# Shaping a minibinder for a Dietzia antitoxin-domain protein

The target was a protein from Dietzia sp. UCD-THP that contains an antitoxin Xre/MbcA/ParS-like toxin-binding domain. Its site included an arginine-rich segment near the N-terminus and a long helix with exposed hydrophobic side chains.

Target sequence: MLGRIRRRIQSDARSQSQTDPEIVGNAIRLHGTLLEVTMALMDTRQAPDDSGDIGRDGALESKIGPFYTPASMAEVLGISLAETMRQLEAGEVLGAQLEDGAWVCPTWQLTKNSVRPELLALWRVLVKSADEWTALLWICTPHPDLDNQSPRQWVENEQLAELAETLAAHTASRWAQ

Starting minibinder, 78 residues: SRRFRIRIIYIADKDNPDVYEEIEALTPEFEDDDELELYAEKLKEKLGYDSIEEVEYDGDEAYALYSSDGEILYLVKQ

The predicted pose of the binder on its target:
């Protein structure tokens, strides 16, 4: 690797998002292949039998999944991939990072073409005091105070969101101590 | 070794490199150069591209993937 002679490429700073249909169509085709290769690499790193005590045999995926990639999430939301990534980092979309840094997004957060506002309210409270995986697991875990429903089920069943919000605030307060 | 991310630059026609698109695709944070090389080889295979070249893109280390139809895909280390 070191000491090899490399051909030098200099980009032209004039390039912009031109709305050339052929280039856009090719980029869309390439997104699918790029995602496939990215997921294959992440699967190699996330061998099913090496998970710790929290998610043995892909238990996190079965409790929290299924997932979109950010590119698929962007498609559903009707926004760019870059904007989706900004929203993930800003806590405006529910998501978590795999060990390699790649994001995954639970599919169940959506109502039509937007994130459920009731879930966002819980999310923003929880992630102040816990990492994203802990918050997602909490949202998917049944609680006695929610009639043995998870906060996710509570929201999906259109129950009074204030009860889940109160529970989230109490939980986040305990995590902060 | 330092982990790094990449930028992906797509050129549909090698004879018209002024027209390119930066593809905002999900990629991992790479652990080392060997992992990026594996990613590049798998990507070349899945796309049906012909070859890979190590290049320097605007001063950054990169792989260039070439198709027989004149497409170029640059995987540029950040």
């Amino acid at each position: 690797m070191l000491g090899r002679i490399r051909r030098r490429i200099q980009s032209d700073a004039r390039s912009q998002s031109q709305t050339d249909p052929e280039i856009v169509g090719n980029a869309i085709r390439l997104h699918g292949t790029l995602l496939e290769v990215t997921m294959a690499l992440m699967d190699t790193r996330q061998a099913p039998d090496d998970s710790g005590d929290i998610g043995r045999d892909g238990a996190l995926e079965s409790k929290i999944g299924p997932f979109y990639t950010p590119a698929s999430m962007a498609e559903v939301l009707g926004i760019s991939l870059a904007e989706t990534m900004r929203q993930l980092e800003a806590g405006e979309v529910l998501g978590a990072q795999l060990e390699d840094g790649a994001w995954v997004c639970p599919t169940w957060q959506l109502t039509k073409n937007s994130v459920r506002p009731e879930l966002l309210a819980l999310w923003r409270v929880l992630v102040k005091s816990a990492d994203e995986w802990t918050a997602l697991l909490w949202i998917c875990t049944p609680h006695p105070d929610l009639d043995n429903q998870s906060p996710r089920q509570w929201v999906e069943n259109e129950q009074l969101a204030e009860l889940a919000e109160t529970l989230a605030a109490h939980t986040a307060s305990r995590w902060a101590q | 070794s330092r982990r790094f991310r990449i930028r992906i630059i797509y050129i549909a026609d090698k004879d018209n490199p002024d027209v390119y698109e930066e593809i905002e695709a999900l990629t991992p944070e790479f652990e080392d150069d060997d992992e990026l090389e594996l990613y590049a080889e798998k990507l070349k295979e899945k796309l049906g591209y012909d070859s890979i070249e190590e290049v320097e893109y605007d001063g950054d280390e990169a792989y260039a993937l070439y198709s027989s139809d004149g497409e170029i895909l640059y995987l540029v280390k950040q």

All structures and changes in binding here were computed, not measured. Each mutant was compared with the working design, the best one up to that point.

## The arginine-rich segment and the long helix

The first mutant had proline in place of the binder's Glu61, a strand residue that formed a salt bridge with target Arg6. There was reason to expect that binding would be neither stronger nor weaker, and the mutation was not kept. The pose was uncertain, but the result suggested that this bridge mattered little.

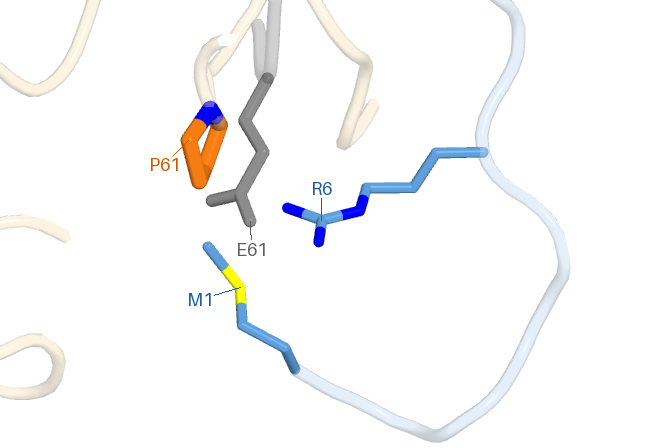
Proline in place of Glu61 near target Met1 and Arg6, with the old side chain gray, the new one orange and target residues blue. These views use one predicted model apiece and draw its polar contacts as dashes; some don't hold up in repeat predictions, and the text doesn't count them.

Next came tryptophan in place of Glu53, serine in place of Glu56 and histidine in place of Glu71. These strand glutamates had paired with target Arg7, Arg8 and Arg29, respectively. What the mutations did, basically, was reduce predicted binding. No reliable pose emerged, though lost charge pairing was a plausible cause.

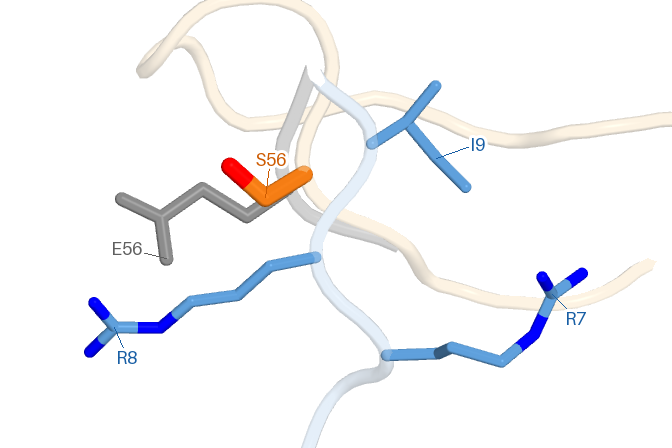
Serine in place of Glu56, overlaid on the earlier pose beside target Arg7, Arg8 and Ile9.

Another mutant combined tryptophan in place of Tyr10, glutamine in place of Asp18 and lysine in place of Leu43. On the target, Tyr10 had touched Asn26 and Leu30, Asp18 had sat by Asp12, and Leu43 had met Leu34. The modelled complex seemed more loosely bound. Its geometry was unclear, but a charged lysine might have suited the hydrophobic helix face poorly.

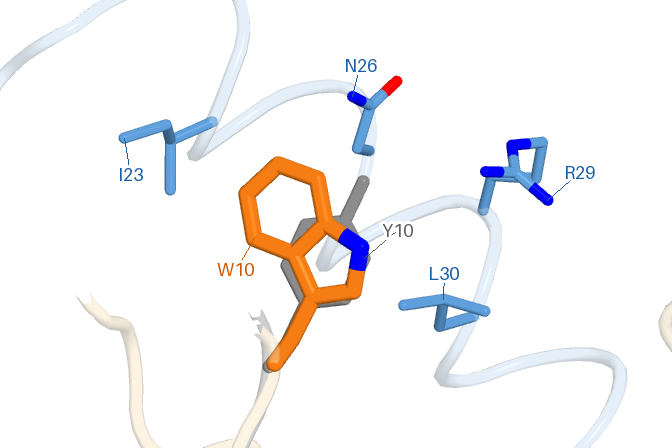
Tryptophan in place of Tyr10, overlaid on the earlier pose near target Asn26, Arg29 and Leu30.

The binder's loops then received glutamate in place of Arg3, phenylalanine in place of Pro28 and glutamine in place of Glu29. Arg3 had lacked a steady partner, Pro28 had rested on target Thr38, and the Glu29 backbone had hydrogen-bonded to target Arg45. By prediction, this mutant might well bind just as before. There was no dependable structure to explain why.

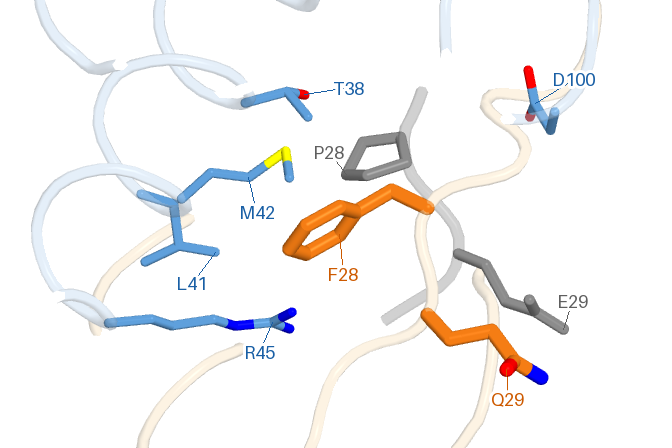
Phenylalanine in place of Pro28 and glutamine in place of Glu29, near target Thr38, Leu41, Met42 and Arg45.

Tyrosine in place of Glu54, glutamine in place of Glu56 and arginine in place of Tyr66 followed. Glu54 had paired with target Arg4 and Arg6, and Glu56 with Arg8, while Tyr66 had hydrogen-bonded to Arg7. There was reason to expect weaker binding. The pose was unresolved, but making these strands more positive probably worked against the target's arginines.

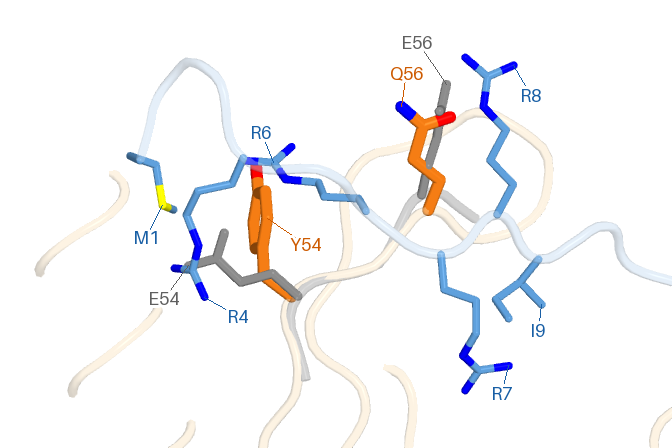
Glutamine in place of Glu56 and tyrosine in place of Glu54, overlaid on the earlier pose by target Arg4, Arg6, Arg7 and Arg8.

Phenylalanine in place of Asp18 changed the loop residue that lay near a like charge, target Asp12. Basically, this left predicted binding as it was. The ring only grazed target Ser15 and Gln16, so it probably found little to grip. The starting sequence remained the working design.

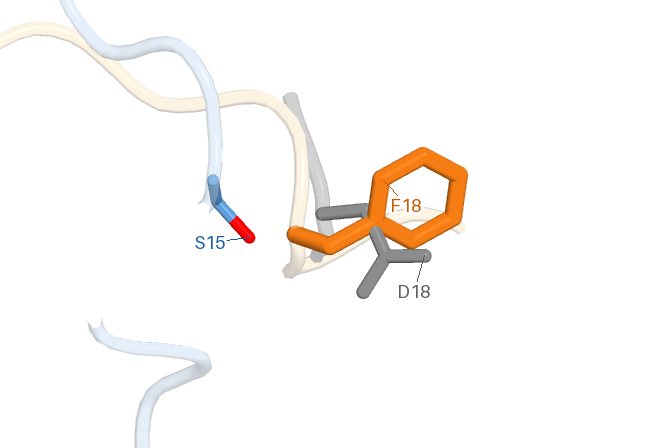
Phenylalanine in place of Asp18 near target Ser15, with the old binder overlaid on the new pose.

The next mutant carried arginine in place of Glu29, glutamine in place of Phe30 and alanine in place of Glu53. Their former target partners were Arg45, Leu41 and Arg7, respectively. The computed complex seemed more loosely bound and had no trustworthy pose. Lost hydrophobic packing or a positive charge near Arg45 could have contributed.

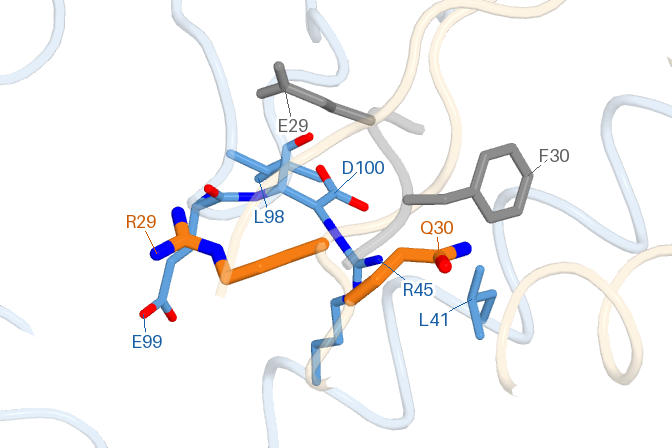
Arginine in place of Glu29 and glutamine in place of Phe30, overlaid on the earlier pose near target Leu41 and Arg45.

Then came tryptophan in place of Arg5, phenylalanine in place of Leu43 and aspartate in place of Glu54. Arg5, on the first strand, had no steady contact, Leu43 reached from the binder's helix to target Leu34, and Glu54 paired with target Arg4 and Arg6. The prediction was that this mutant might well bind more avidly, and it became the working design.

The binder shifted on the target. Trp5 lay against target Thr69 and Val104, Phe43 covered Thr33, Leu34 and Val37, and Asp54 touched Met1 and Arg6. The aromatic rings plausibly buried more surface, although no mutation could be credited separately.

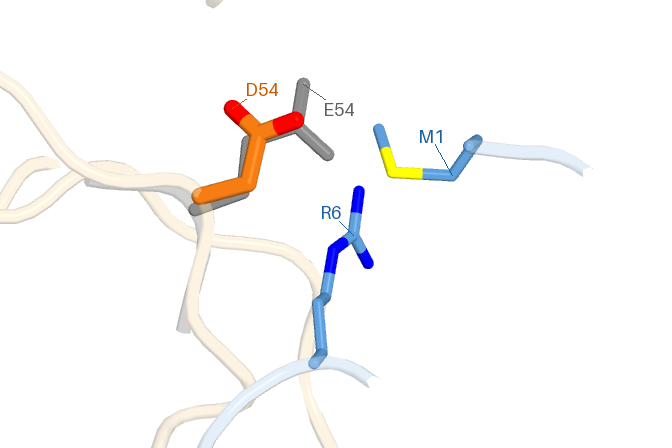
Aspartate in place of Glu54 near target Met1 and Arg6, with the old binder overlaid on the new pose.

## The binder's second strand and the loop after it

Leucine in place of Glu31 altered a loop residue that only brushed target Arg45. There was reason to expect much weaker binding. The mutant could not be placed reliably, and so faint a contact did not explain so large a loss.

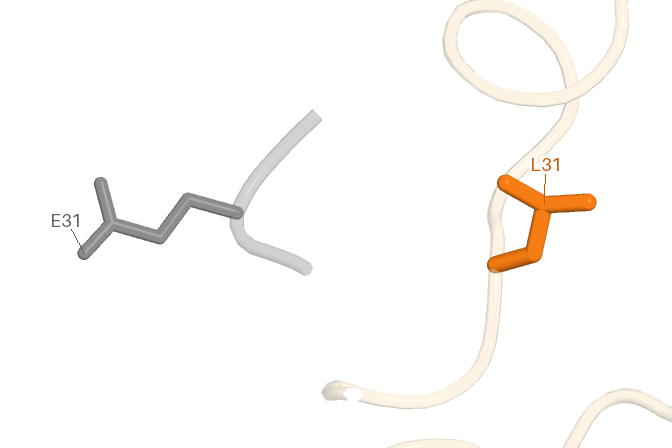
Leucine in place of Glu31, overlaid on the earlier pose, with no target residue close enough to draw.

Leucine in place of the binder's Ile23 moved a branch point in a strand side chain that now touched target Leu30, Tyr68 and Ser72. What this did, basically, was boost predicted binding greatly, and the mutant became the working design. Leucine kept those partners and also reached target Val76. Elsewhere, binder Glu21 gained a hydrogen bond to target Asn26, and binder Glu29 a backbone bond to target Ser62. Since leucine and isoleucine are isomers, shape was the likely reason.

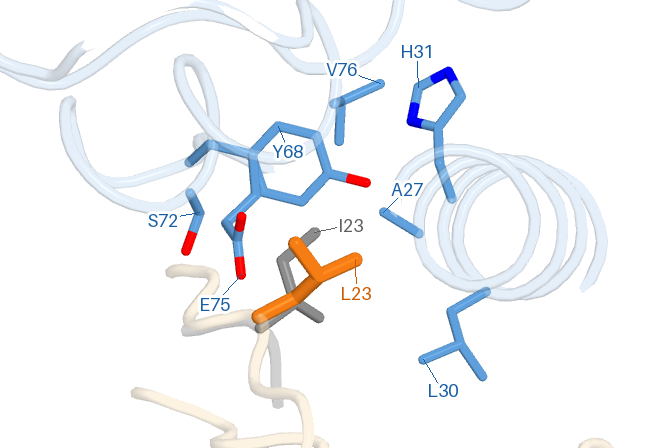
Leucine in place of Ile23 among target Leu30, Tyr68, Ser72 and Val76.

Next door, tyrosine in place of Glu22 changed a residue that skimmed target Ser72 and Glu75. The modelled complex seemed far more loosely bound. Tyrosine made only glancing contact with Ser72, and the contacts offered no clear explanation.

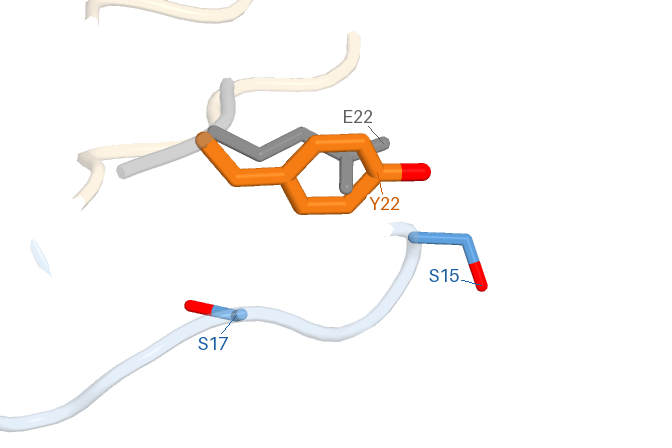
Tyrosine in place of Glu22, with target Ser15 and Ser17.

## Around the binder's helix

One mutant joined asparagine in place of Phe30, arginine in place of Tyr39 and tryptophan in place of Glu61. Phe30 had nestled against target Leu41, Met42 and Arg45. Tyr39 had covered target Leu34, Val37 and Leu41 and hydrogen-bonded to Thr38, while Glu61 had scarcely reached Arg6. By prediction, the binder might well bind far less avidly. The pose was uncertain, but polar side chains probably made poor substitutes for rings on this hydrophobic patch.

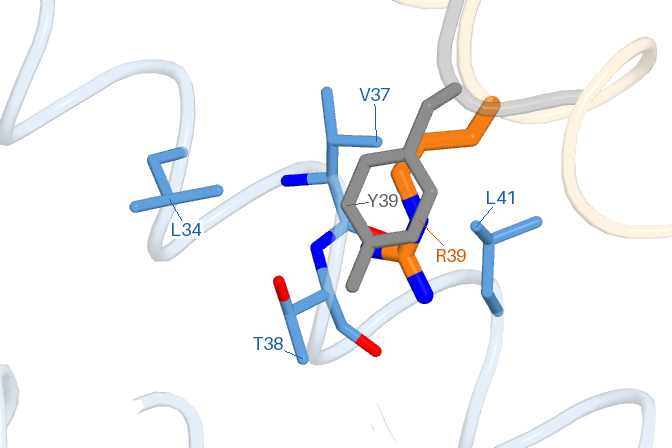
Arginine in place of Tyr39, overlaid on the earlier pose against target Leu34, Val37, Thr38 and Leu41.

Aspartate in place of Glu35 shortened a helix side chain that formed a salt bridge with target Arg45. There was reason to expect weaker binding. The bridge survived, but the backbone bond between binder Glu29 and target Ser62 disappeared. Perhaps the shorter reach forced the neighboring loop to adjust.

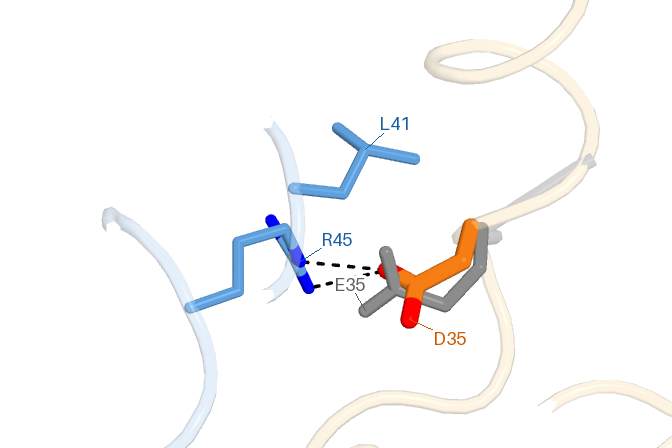
Aspartate in place of Glu35 beside target Leu41 and Arg45.

Phenylalanine in place of Arg3 came with serine in place of Tyr10 and tryptophan in place of Tyr39. Arg3 had by now been hydrogen-bonding to the target backbone at Glu61, Ser62 and Ile64, with Tyr10 on target Asn26 and Tyr39 on the long helix. The basic effect was a sharp drop in predicted binding.

In a shifted pose, Phe3 touched target Glu61 and Phe67, and Ser10 hydrogen-bonded to Asn26. Trp39 kept tyrosine's partners except Leu34, while binder Pro28 left target Thr38, Gly65 and Pro66. Both the loss of arginine's hydrogen bonds and the displaced loop might have mattered.

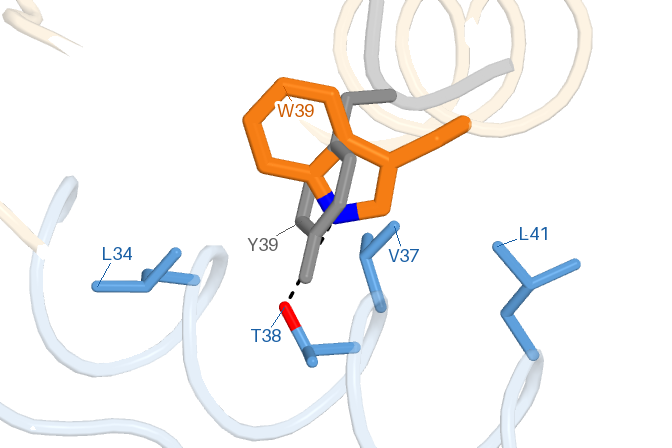
Tryptophan in place of Tyr39, with target Leu34, Val37, Thr38 and Leu41.

## Across the binder's sheet

Leucine in place of Glu53 changed the residue that formed a salt bridge with target Arg7. The computed complex seemed just as tightly bound, and the working design stayed as it was. Leucine hardly met Arg7, suggesting that this bridge alone was dispensable.

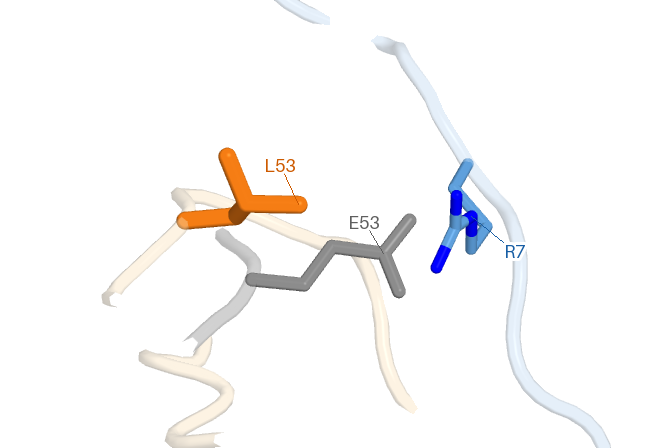
Leucine in place of Glu53 beside target Arg7.

Serine in place of Glu21 trimmed a strand residue that touched the target's Ile23 and hydrogen-bonded to its Asn26. The prediction was that this binder might well bind less avidly. Serine kept the hydrogen bond but not the packing, so glutamate's length probably helped.

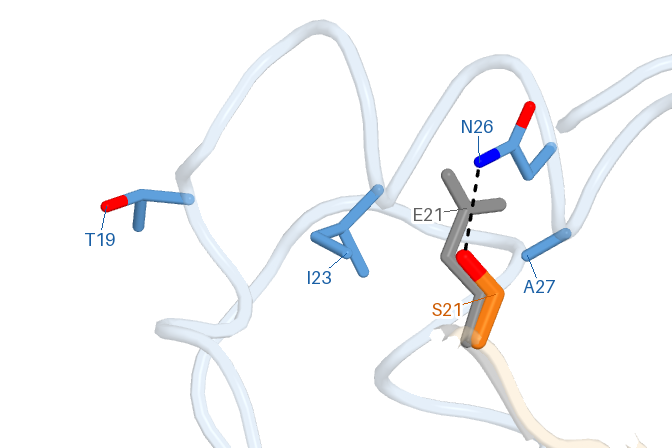
Serine in place of Glu21 near target Ile23, Asn26 and Ala27.

Valine in place of Ile8 removed one carbon from a strand side chain resting on target Leu30. There was reason to expect much weaker binding. Valine still touched Leu30, but binder Arg3 lost its bonds to target Glu61 and Ile64. Altered packing might have spread across the interface, though the contacts did not fully explain the size of the drop.

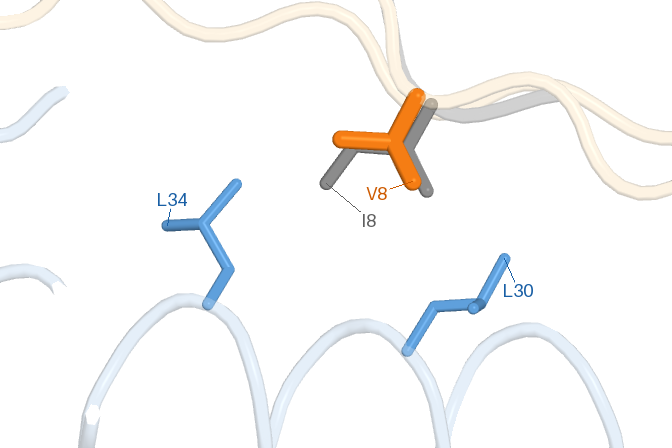
Valine in place of Ile8 near target Leu30 and Leu34.

Isoleucine in place of Trp5 was combined with phenylalanine in place of Ala25 and tryptophan in place of Tyr39. On the target, Trp5 had met Thr69 and Val104, Ala25 had faced Tyr68, and Tyr39 had lain along the long helix. The modelled complex seemed far more loosely bound, with no dependable pose. Lost packing at position 5 or crowding at 25 or 39 could have been responsible.

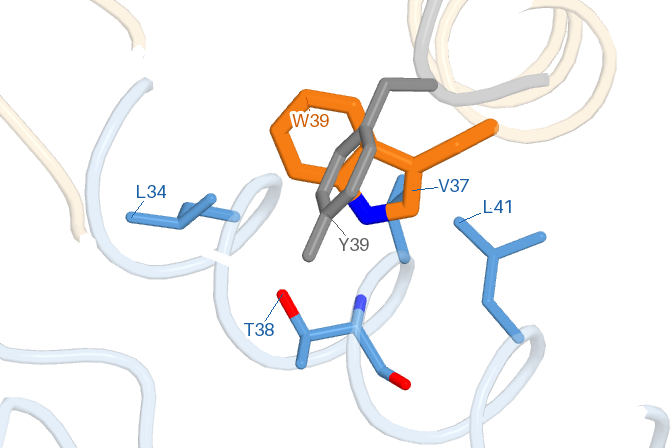
Tryptophan in place of Tyr39, overlaid on the earlier pose by target Leu34, Val37, Thr38 and Leu41.

## The whole interface

The best design carried tryptophan in place of Arg5, leucine in place of Ile23, phenylalanine in place of Leu43 and aspartate in place of Glu54. It was predicted to bind far better than the start, with a confidently modelled interface.

Final sequence: SRRFWIRIIYIADKDNPDVYEELEALTPEFEDDDELELYAEKFKEKLGYDSIEDVEYDGDEAYALYSSDGEILYLVKQ

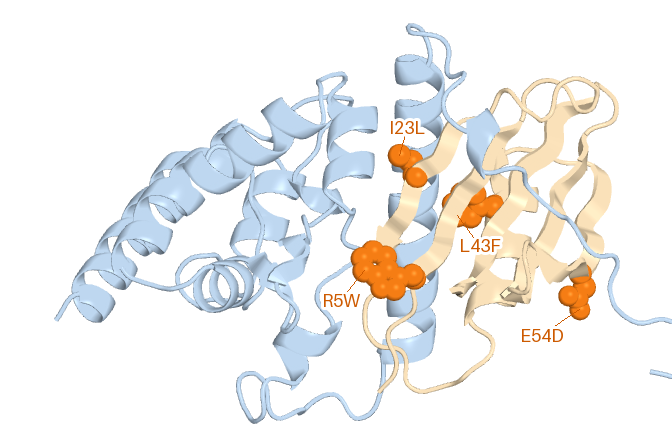
The final complex, with the target pale blue, the binder pale orange and side chains that differ from the start as orange spheres.

The predictions favored a binder that covered the target's long helix, from Leu30 to Met42, with well-fitted hydrophobic groups. That meant aromatic rings at binder positions 30, 39 and 43, isoleucine at 8 and leucine at 23. Beside the helix, the favored design set Trp5 against target Thr69 and Val104, paired its second strand with the backbone of target Phe67 and Thr69, and used Arg3 to hydrogen-bond to the loop around target Ser62.

The predictions also favored an acidic third strand along target Arg6 to Ile9, although Glu53 could be exchanged for leucine, and they preferred glutamate at binder positions 21, 22, 31 and 35 to the alternatives tried. They argued against removing several acids opposite the arginines, putting charges on the hydrophobic patch, or assuming that a larger ring would fit better. Even among similar side chains, one carbon or the position of a branch made a large difference to predicted binding.